# Replacements in a minibinder against an actinomycete alpha/beta hydrolase

The target is an alpha/beta hydrolase from Actinomycetes.

Target sequence: MVLVHGTRTSSVIWRRQVEALERSGHPTVALDLPGHGLRAHERFSLVGALAAIDDAVDSCPEPPLLVGLSLGGYTSLAYARQHGEKVAGVVLAGCSTEIKGKPLRAYRRASGMVTRALRMGGPDWHVVTDMLTELAGYSPLADLRRTAVPVWLVNGRRDPLRLDERRYLDARPGTRLTVVPNAGHDVNSHAPVAFNRILLDALHELRNRGGLAIA

Starting binder sequence: MIEKFKFDEDEDSEEYLRKFLKGDKSEAAKRFLERAKKLFDKGYKAVEVEKEPVNSEDDDDDDDPSVLLTVILVKDGKVITLSYRLVSEDELKR

In silico complex, binder last:
Amino acid sequence: MVLVHGTRTSSVIWRRQVEALERSGHPTVALDLPGHGLRAHERFSLVGALAAIDDAVDSCPEPPLLVGLSLGGYTSLAYARQHGEKVAGVVLAGCSTEIKGKPLRAYRRASGMVTRALRMGGPDWHVVTDMLTELAGYSPLADLRRTAVPVWLVNGRRDPLRLDERRYLDARPGTRLTVVPNAGHDVNSHAPVAFNRILLDALHELRNRGGLAIA
Amino acid sequence: MIEKFKFDEDEDSEEYLRKFLKGDKSEAAKRFLERAKKLFDKGYKAVEVEKEPVNSEDDDDDDDPSVLLTVILVKDGKVITLSYRLVSEDELKR
Repeated sequence: MVLVHGTRTSSVIWRRQVEALERSGHPTVALDLPGHGLRAHERFSLVGALAAIDDAVDSCPEPPLLVGLSLGGYTSLAYARQHGEKVAGVVLAGCSTEIKGKPLRAYRRASGMVTRALRMGGPDWHVVTDMLTELAGYSPLADLRRTAVPVWLVNGRRDPLRLDERRYLDARPGTRLTVVPNAGHDVNSHAPVAFNRILLDALHELRNRGGLAIA
Repeated sequence: MIEKFKFDEDEDSEEYLRKFLKGDKSEAAKRFLERAKKLFDKGYKAVEVEKEPVNSEDDDDDDDPSVLLTVILVKDGKVITLSYRLVSEDELKR
């Protein structure tokens, strides 16, 4: 299983998942995206994000399940679309917005104000602006229509960013939606027991399809 | 509490990690070392090893508490974290 964190966080957000999955005998690999965690000195880029995911995927002896939260969801979906033969499936957590065509100027300005109000790492918090710039033309809906691997969509009921959830389901029929009660955007930390169960169920389904078998 | 072990820049971190897990013959340890080897072959180096007790949800006796081993690997600014749950004697019977 490869774990891809969200904006302004790092691989450490997956601690509750790592513990539960490793206890159940499911290996985990986490990474830091450019501009995040131990890579906070770098600028974020989509090319750099895909390269980081590719190294993590290549470290796996068999095609892994990709699990991405928010930004990690968008970058994981883009990866799975481009390299579907290298992954067994993708879980999109807190990842339900069609980015292409949104009014990014207002969003970018608002996120800059939030970043300054929140005392988040390093002196220059450009990562949200970089993310929005790099993803400005990105269409998760287009990638969903073309992705050959199984897709799970996992959203907290109180997540205000569930703007295009219905459109995600319409774009890829057979996508499994789970809405987690009592959870917001950070569903993996808000409801870790429920989230961990969803991941284990996805792995079990993939084993029944023979997608995780060691060749 | 998390315990951290950092490697010096001239240490052979791949050899150290192999020696660190040499006594562990489990399939989980073998798979972990295979994942690590693929990253070492790509030019990654382990820079830090962290140990964390993970007996948080079970207040049983402290006999054989589980330890989560976390290895932080770096290459040209890229960062990947591998995890390995150290196998207790009870779990070797599985």

All structures and binding effects described here are computed predictions, and none is an experimental finding.

## R35M+V79K

The binder's Arg35, in its second helix, rests against the target's Pro27 and Pro61 and hydrogen-bonds to the backbone of Thr28. Val79, in the binder's fourth strand, pairs backbone to backbone with the target's Asp32 and packs against Asp32, Leu38 and Arg39.

When it comes to R35M+V79K, predicted binding gets far worse, and the starting design remains the incumbent. No reliable complex emerges, so the new contacts are unknown. Lysine favors strands less than valine does and would bring a positive charge close to the target's Arg39. That is a plausible cause, although this mutant cannot separate the two replacements.

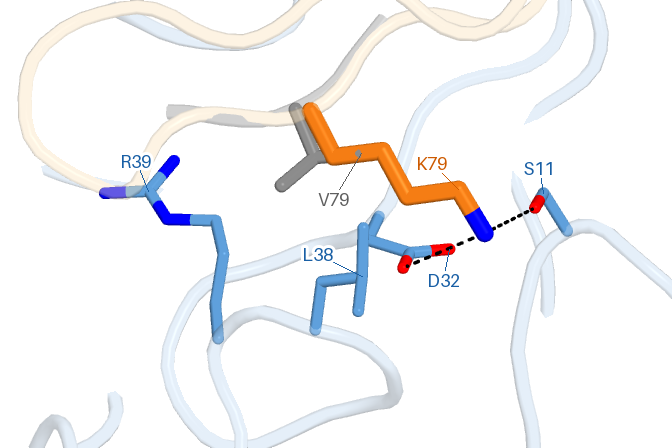
V79K beside the target's Ser11, Asp32, Leu38 and Arg39, with the old side chain in gray, the new one in orange and target residues in blue. In every panel, a dashed line is a polar contact in that particular model; the text counts only contacts that most of the models share.

## L82I+R85A

Both positions lie in the binder's fourth strand. Leu82 contacts the target's Val29, while Arg85 lies against Glu22 and Arg23, close to the latter's like charge.

The model estimates that L82I+R85A leaves binding about the same, and the pair is not kept. Ile82 still meets Val29, and Ala85 still touches Glu22 and Arg23. Isoleucine preserves hydrophobic bulk, while alanine may give up about as much in surface as it gains by relieving repulsion.

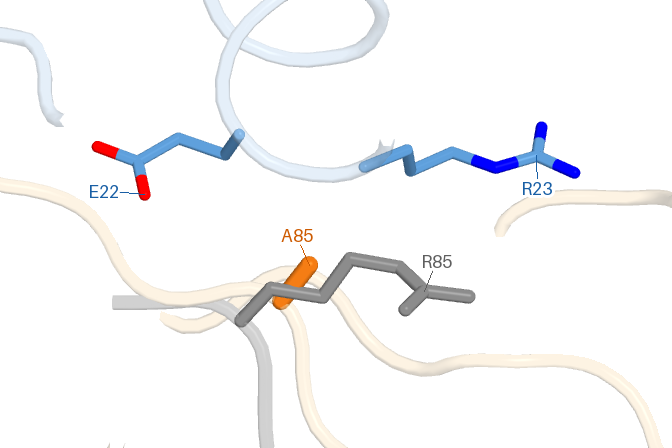
R85A with the target's Glu22 and Arg23.

## D64K

The binder's Asp64 ends a run of acidic loop residues and has no lasting contact with the target.

Set against the incumbent, the D64K mutant is predicted to be a stronger binder, and it takes over. Lys64 makes no steady contact either, so the interface does not explain the gain. A positive charge may ease repulsion within the acidic loop.

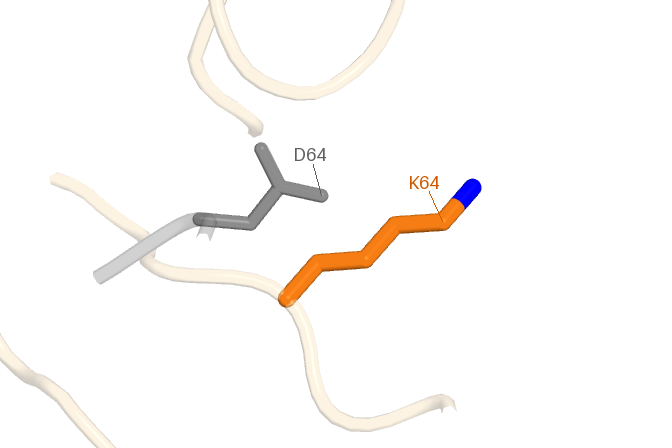
D64K, with no target residue near enough to be drawn.

## Y84Q

Tyr84, in the binder's fourth strand, only grazes the target's Glu22.

Against the target, the Y84Q mutant performs far worse than the incumbent in the prediction and is set aside. The model finds no dependable way to seat it. So faint a contact hardly accounts for the loss, which suggests that the aromatic ring supports the binder's own fold, perhaps by holding the binding strand in place.

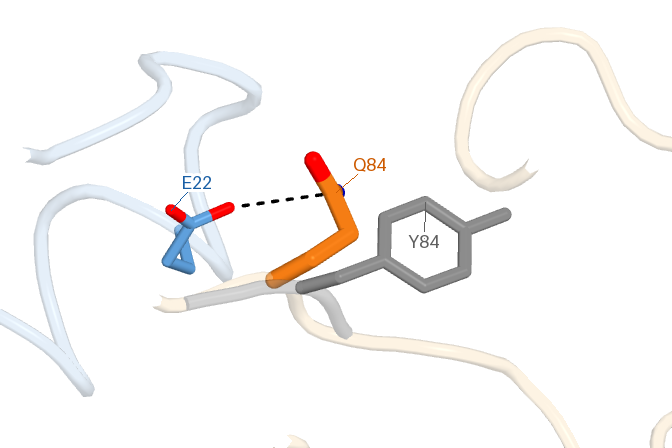
Y84Q near the target's Glu22.

## E52R+L68F

Glu52, in the binder's second strand, forms a salt bridge with the target's Arg15. Leu68, in the third strand, lies against Val18 and Glu22 of the same target helix.

Introducing E52R+L68F sharply lowers predicted affinity, and the incumbent stands. The mutant's placement is uncertain. Arginine would turn an attraction to Arg15 into a repulsion, and a rigid phenyl ring may not fit where leucine does. Either could be responsible.

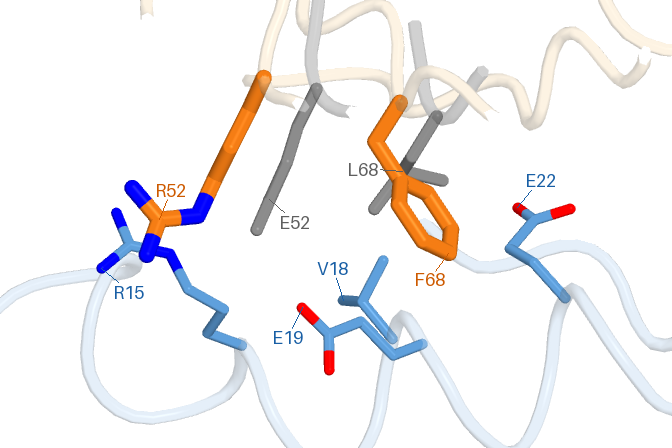
L68F and E52R with the target's Arg15, Val18, Glu19 and Glu22.

## Y44V

From a binder loop, Tyr44 packs against the target's Asp55 and hydrogen-bonds to it.

With Y44V, modelled binding gets much worse, so tyrosine stays. No convincing bound arrangement is found. Valine has neither the ring's reach nor a hydroxyl to offer the carboxylate, so it probably forfeits both interactions.

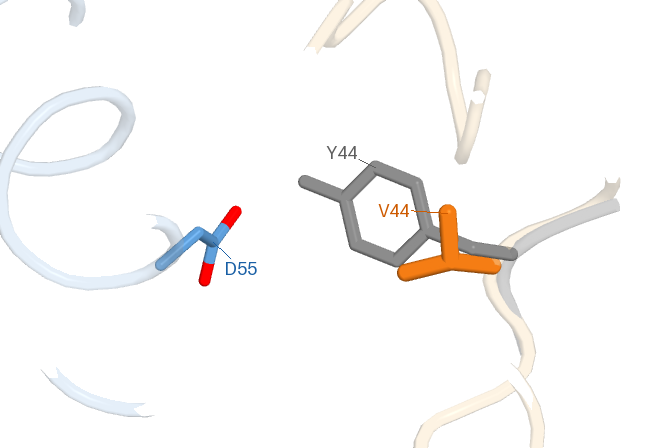
Y44V and the target's Asp55.

## I2Q+K38W+T81N

The binder's Ile2 brushes the target's Arg15. Lys38, in the second helix, lies on Ser59 and hydrogen-bonds to the backbone of Cys60. Thr81, in the fourth strand, both packs against the target's Ala30 and pairs with its backbone.

The model estimates that I2Q+K38W+T81N greatly diminishes binding, and none of the three is retained. The complex is too uncertain to show contacts. Asparagine is a poorer strand former than threonine and may loosen the pairing, while tryptophan puts a bulky ring in place of a flexible, charged chain. Their separate effects are unknown.

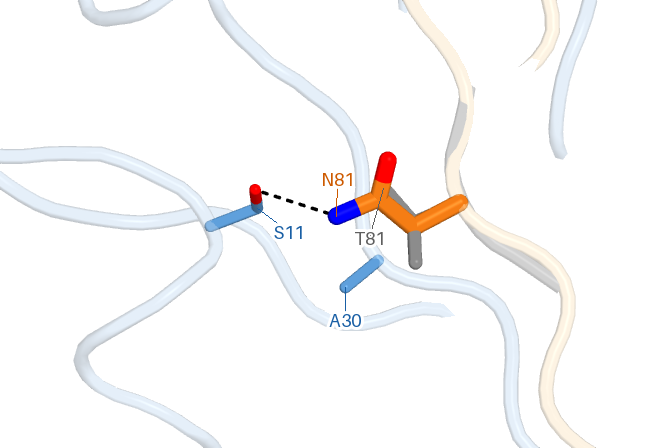
T81N with the target's Ser11 and Ala30.

## L68A

This mutant changes only the binder's Leu68, which contacts the target's Val18 and Glu22.

Compared with the incumbent, L68A is expected to be a far weaker binder and is discarded. It has no well-defined position on the target. Alanine removes most of the hydrophobic side chain, probably leaving a gap against the target helix or within the binder. The result also shows that a change at position 68 can do great damage without any help from E52R.

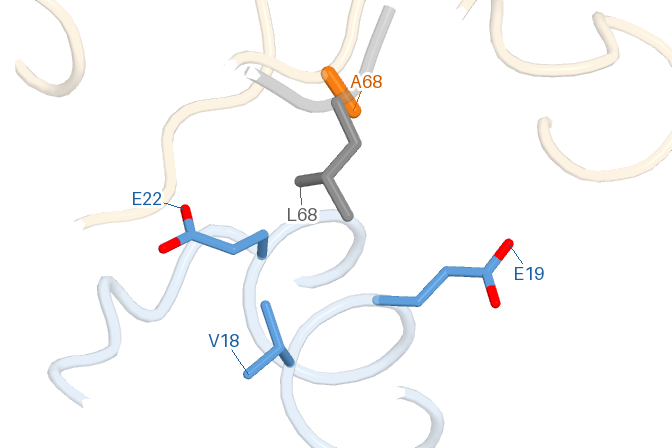
L68A with the target's Val18, Glu19 and Glu22.

## I2V+K38Y+T81A

The binder's Ile2 is again at the fringe of the target's Arg15, with Lys38 engaging Ser59 and Cys60, and Thr81 paired with Ala30.

In the calculation, I2V+K38Y+T81A performs far worse than the incumbent, which remains in place. Again no trustworthy complex forms. Like the earlier mutant at these positions, it puts an aromatic ring at 38 and removes a beta-branched, strand-favoring residue at 81. Either feature could matter, and a contribution from position 2 is not excluded.

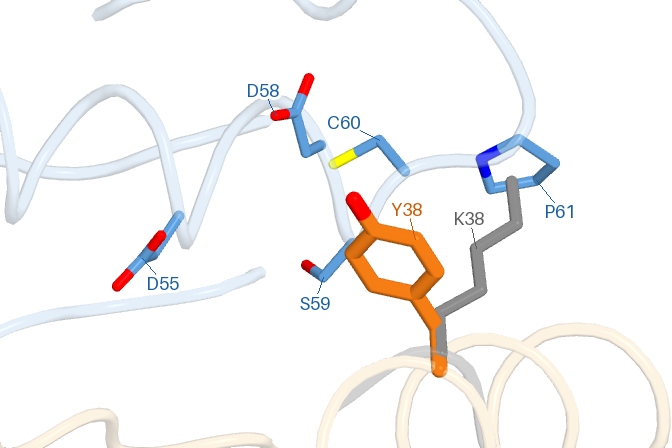
K38Y beside the target's Asp55, Asp58, Ser59, Cys60 and Pro61.

## R35M+R85F

The binder's Arg35 contacts the target's Pro27, Pro61 and Thr28 backbone. Arg85 lies over Glu22 and the similarly charged Arg23.

Introducing R35M+R85F raises predicted affinity, and this mutant, which also carries D64K, becomes the incumbent. Met35 gives up the hydrogen bond but keeps both prolines and reaches Val29. Phe85 packs against Glu22 and Arg23. Elsewhere, the binder's Glu34 meets Pro61 and Leu68 meets Arg15, while Lys38 loses its hydrogen bond to Cys60.

Methionine seems suited to the nonpolar proline and valine patch. Phenylalanine removes a repulsive charge and, unlike alanine, offers a broad face to the long target side chains. The credit cannot be divided, but the tolerance of Met35 here points to V79K as the likelier problem in the first mutant.

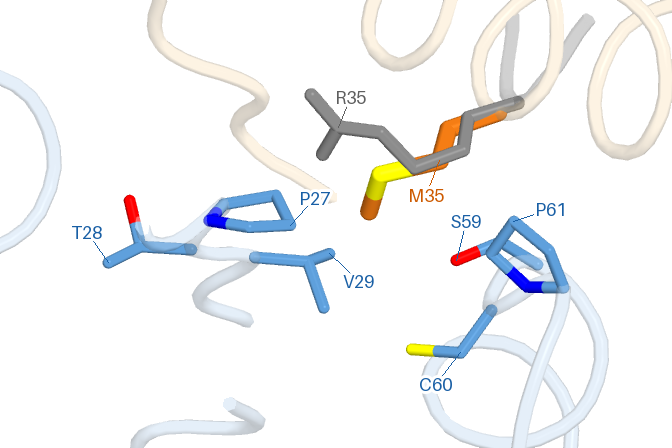
R35M among the target's Pro27, Thr28, Val29, Ser59, Cys60 and Pro61.

## K38W+L68E

In the incumbent, the binder's Lys38 rests on the target's Ser59 and Cys60, and Leu68 on Arg15 and Val18.

For K38W+L68E, computed binding gets far worse, and both replacements are dropped. The model cannot place the mutant with confidence. Glutamate might appear a good partner for Arg15, but it would also press a charge against nonpolar Val18. Tryptophan at 38 again accompanies a large loss, though never on its own.

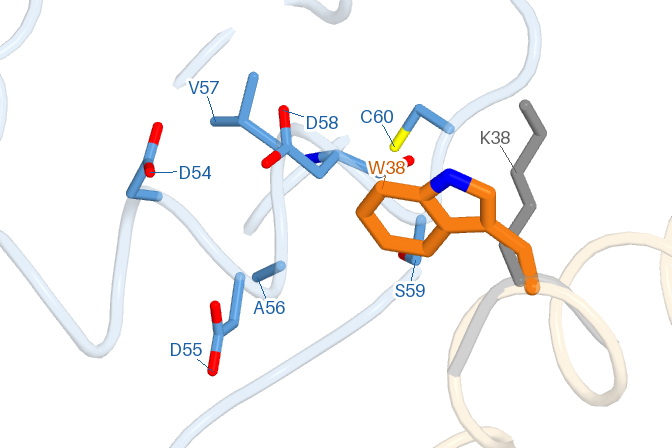
K38W, laid onto the earlier design's pose, with the target's Asp54, Asp55, Ala56, Val57, Asp58, Ser59 and Cys60.

## K42E+Y44K+L68K

Lys42, in the binder's second helix, forms salt bridges with the target's Asp55 and Asp58. Tyr44 also engages Asp55, and Leu68 covers Arg15 and Val18.

The model estimates that K42E+Y44K+L68K severely diminishes binding, leaving the incumbent unchanged. No credible docking results. Each replacement has a possible cost: Glu42 would face acidic residues, Lys44 lacks the tyrosine ring, and Lys68 would put a positive charge beside the target's Arg15.

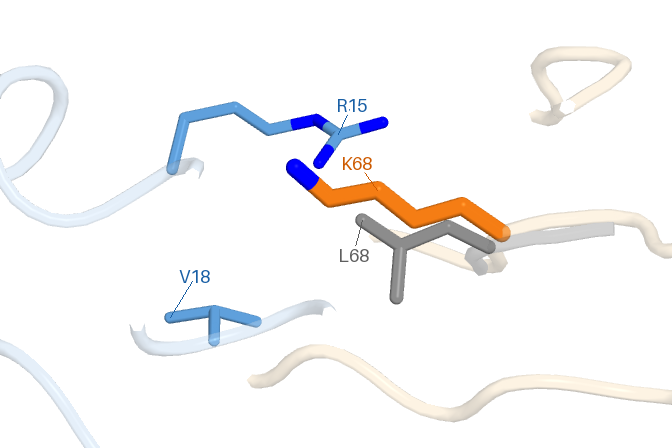
L68K, laid onto the earlier design's pose, with the target's Arg15 and Val18.

## L39V+I80V+T81L

The binder's helical Leu39 touches the target's Ser59. In the fourth strand, Ile80 packs against Asp55 and Ala56, and Thr81 pairs with Ala30.

Set against the incumbent, L39V+I80V+T81L is predicted to be a much weaker binder and is not adopted. Its binding geometry is unresolved. The valines shorten hydrophobic side chains, and valine is also less at home in a helix. Leucine at 81 adds bulk while removing beta-branching. Together these changes may spoil a close fit along the paired strand.

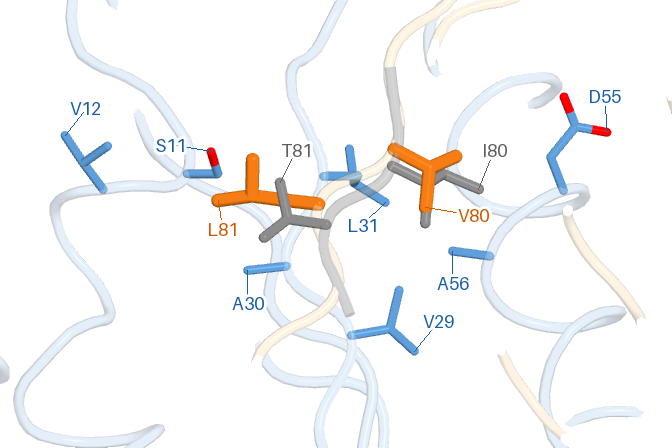
T81L and I80V with the target's Ser11, Val12, Val29, Ala30, Leu31, Asp55 and Ala56.

## L39Q+I72R+K78L

The binder's Leu39 meets the target's Ser59, and Ile72, in the third strand, meets Leu38. Lys78, in the fourth strand, lies against Asp55 and forms a salt bridge with it.

Against the target, L39Q+I72R+K78L is modelled to perform worse than the incumbent and is not carried forward. Gln39 keeps Ser59. Arg72 keeps Leu38 and adds a hydrogen bond to Ser11 and a salt bridge to Asp32. Leu78 packs on Ala52 and Asp55, with no salt bridge.

Elsewhere, the binder's Arg31 reaches Pro27, Ile80 reaches Val29 and Lys38 bonds to the Asp58 backbone, but Lys42 lets go of Asp58 and Glu34 of Pro61. The new polar bonds may not repay those losses and the cost of stripping water from Gln39 and Arg72.

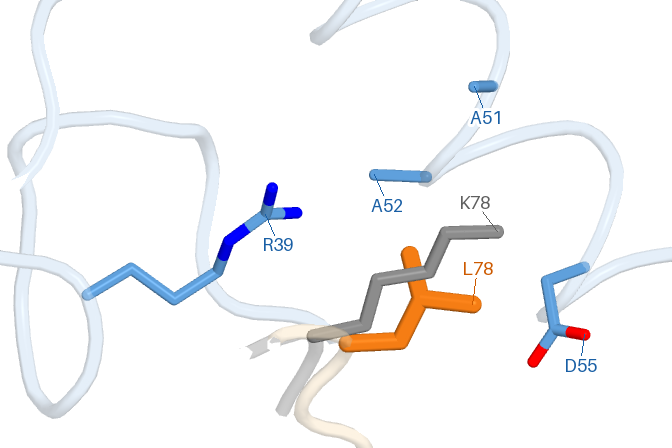
K78L with the target's Arg39, Ala51, Ala52 and Asp55.

## K78I+Y84F+D90K

The binder's Lys78 is salt-bridged to the target's Asp55, Tyr84 skims Glu22, and Asp90 sits in a loop without persistent target contact.

Introducing K78I+Y84F+D90K raises the expected affinity, and the mutant becomes the incumbent. Ile78 exchanges Asp55 for packing on Ala52. Phe84 still only skims Glu22, and Lys90 has no steady partner. The binder's Arg31 gains Pro27 and Phe85 gains Glu19, while Met35 loses Val29, Leu68 loses Val18 and Ser83 loses Glu22.

The salt bridge from position 78 thus appears dispensable, and isoleucine may serve both the strand and the nonpolar Ala52. Phe84 keeps the ring that glutamine lacked, consistent with a structural role. Lys90, like Lys64, reduces the binder's negative charge. No single replacement can claim the gain.

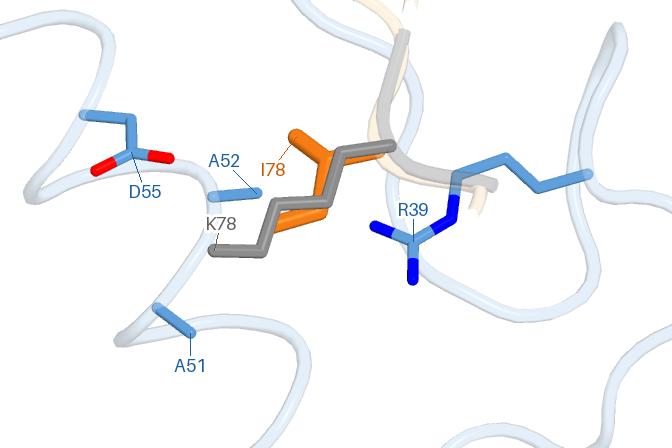
K78I with the target's Arg39, Ala51, Ala52 and Asp55.

## I72M+I78V

The binder's Ile72 packs against the target's Leu38, and Ile78 against Ala52.

When it comes to I72M+I78V, predicted binding gets worse, and both isoleucines stay. Met72 and Val78 keep the same partners, so the contacts alone do not explain the decline. Methionine's flexibility or valine's smaller size may loosen the packing.

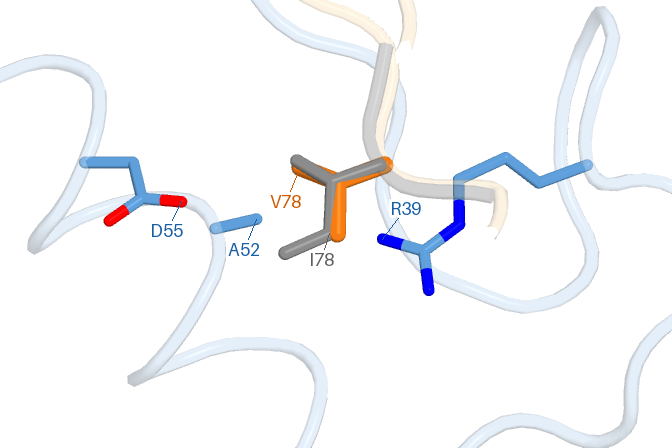
I78V with the target's Arg39, Ala52 and Asp55.

## What this target wants from a binder

The best design carries R35M, D64K, K78I, Y84F, R85F and D90K. It is predicted to bind far better than the starting design, with a confidently modelled interface.

Final binder sequence: MIEKFKFDEDEDSEEYLRKFLKGDKSEAAKRFLEMAKKLFDKGYKAVEVEKEPVNSEDDDDDDKPSVLLTVILVKDGIVITLSFFLVSEKELKR

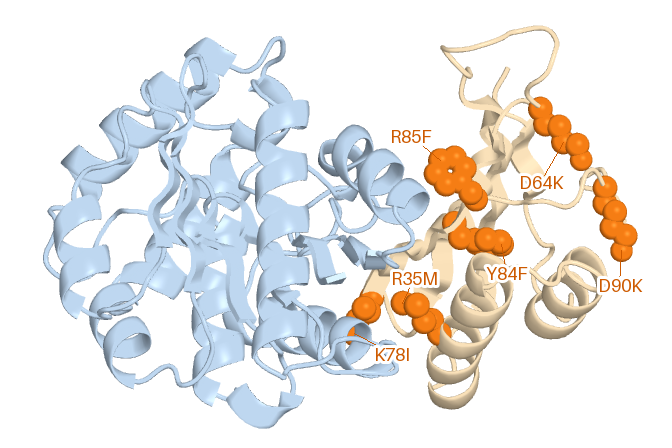
The whole final complex, with the target in pale blue, the binder in pale orange and side chains that differ from the start as orange spheres.

The predictions favor a binder strand paired with the target's own: Val79 with Asp32 and Thr81 with Ala30, beside a backbone hydrogen bond from Gly77 to Arg39. The preferred design has beta-branched residues from 78 to 81, including Ile78 on the target's Ala52 and Ile80 on Asp55 and Ala56. Leucine or isoleucine appears acceptable at 82, against Val29.

Around that strand, the favored side chains are largely hydrophobic: Met35 on the target's Pro27 and Pro61, Leu39 on Ser59, Ile72 on Leu38, Leu68 on Arg15, and Phe85 across Glu19, Glu22 and Arg23. Polar groups sit where they have complementary partners, with Tyr44 at the target's Asp55, Lys42 at Asp55 and Asp58, Glu52 at Arg15 and Ser66 at Arg23. Outside the main contacts, the predictions favor an aromatic ring at 84 and lysine at 64.

The clearest things to avoid, each tested alone, are shrinking Leu68 to alanine, Tyr44 to valine, or Tyr84 to glutamine. Combined mutants also argue, less directly, against aromatic residues at 38, charge reversals at 42 and 52, charges at 68 and 79, and replacing Thr81.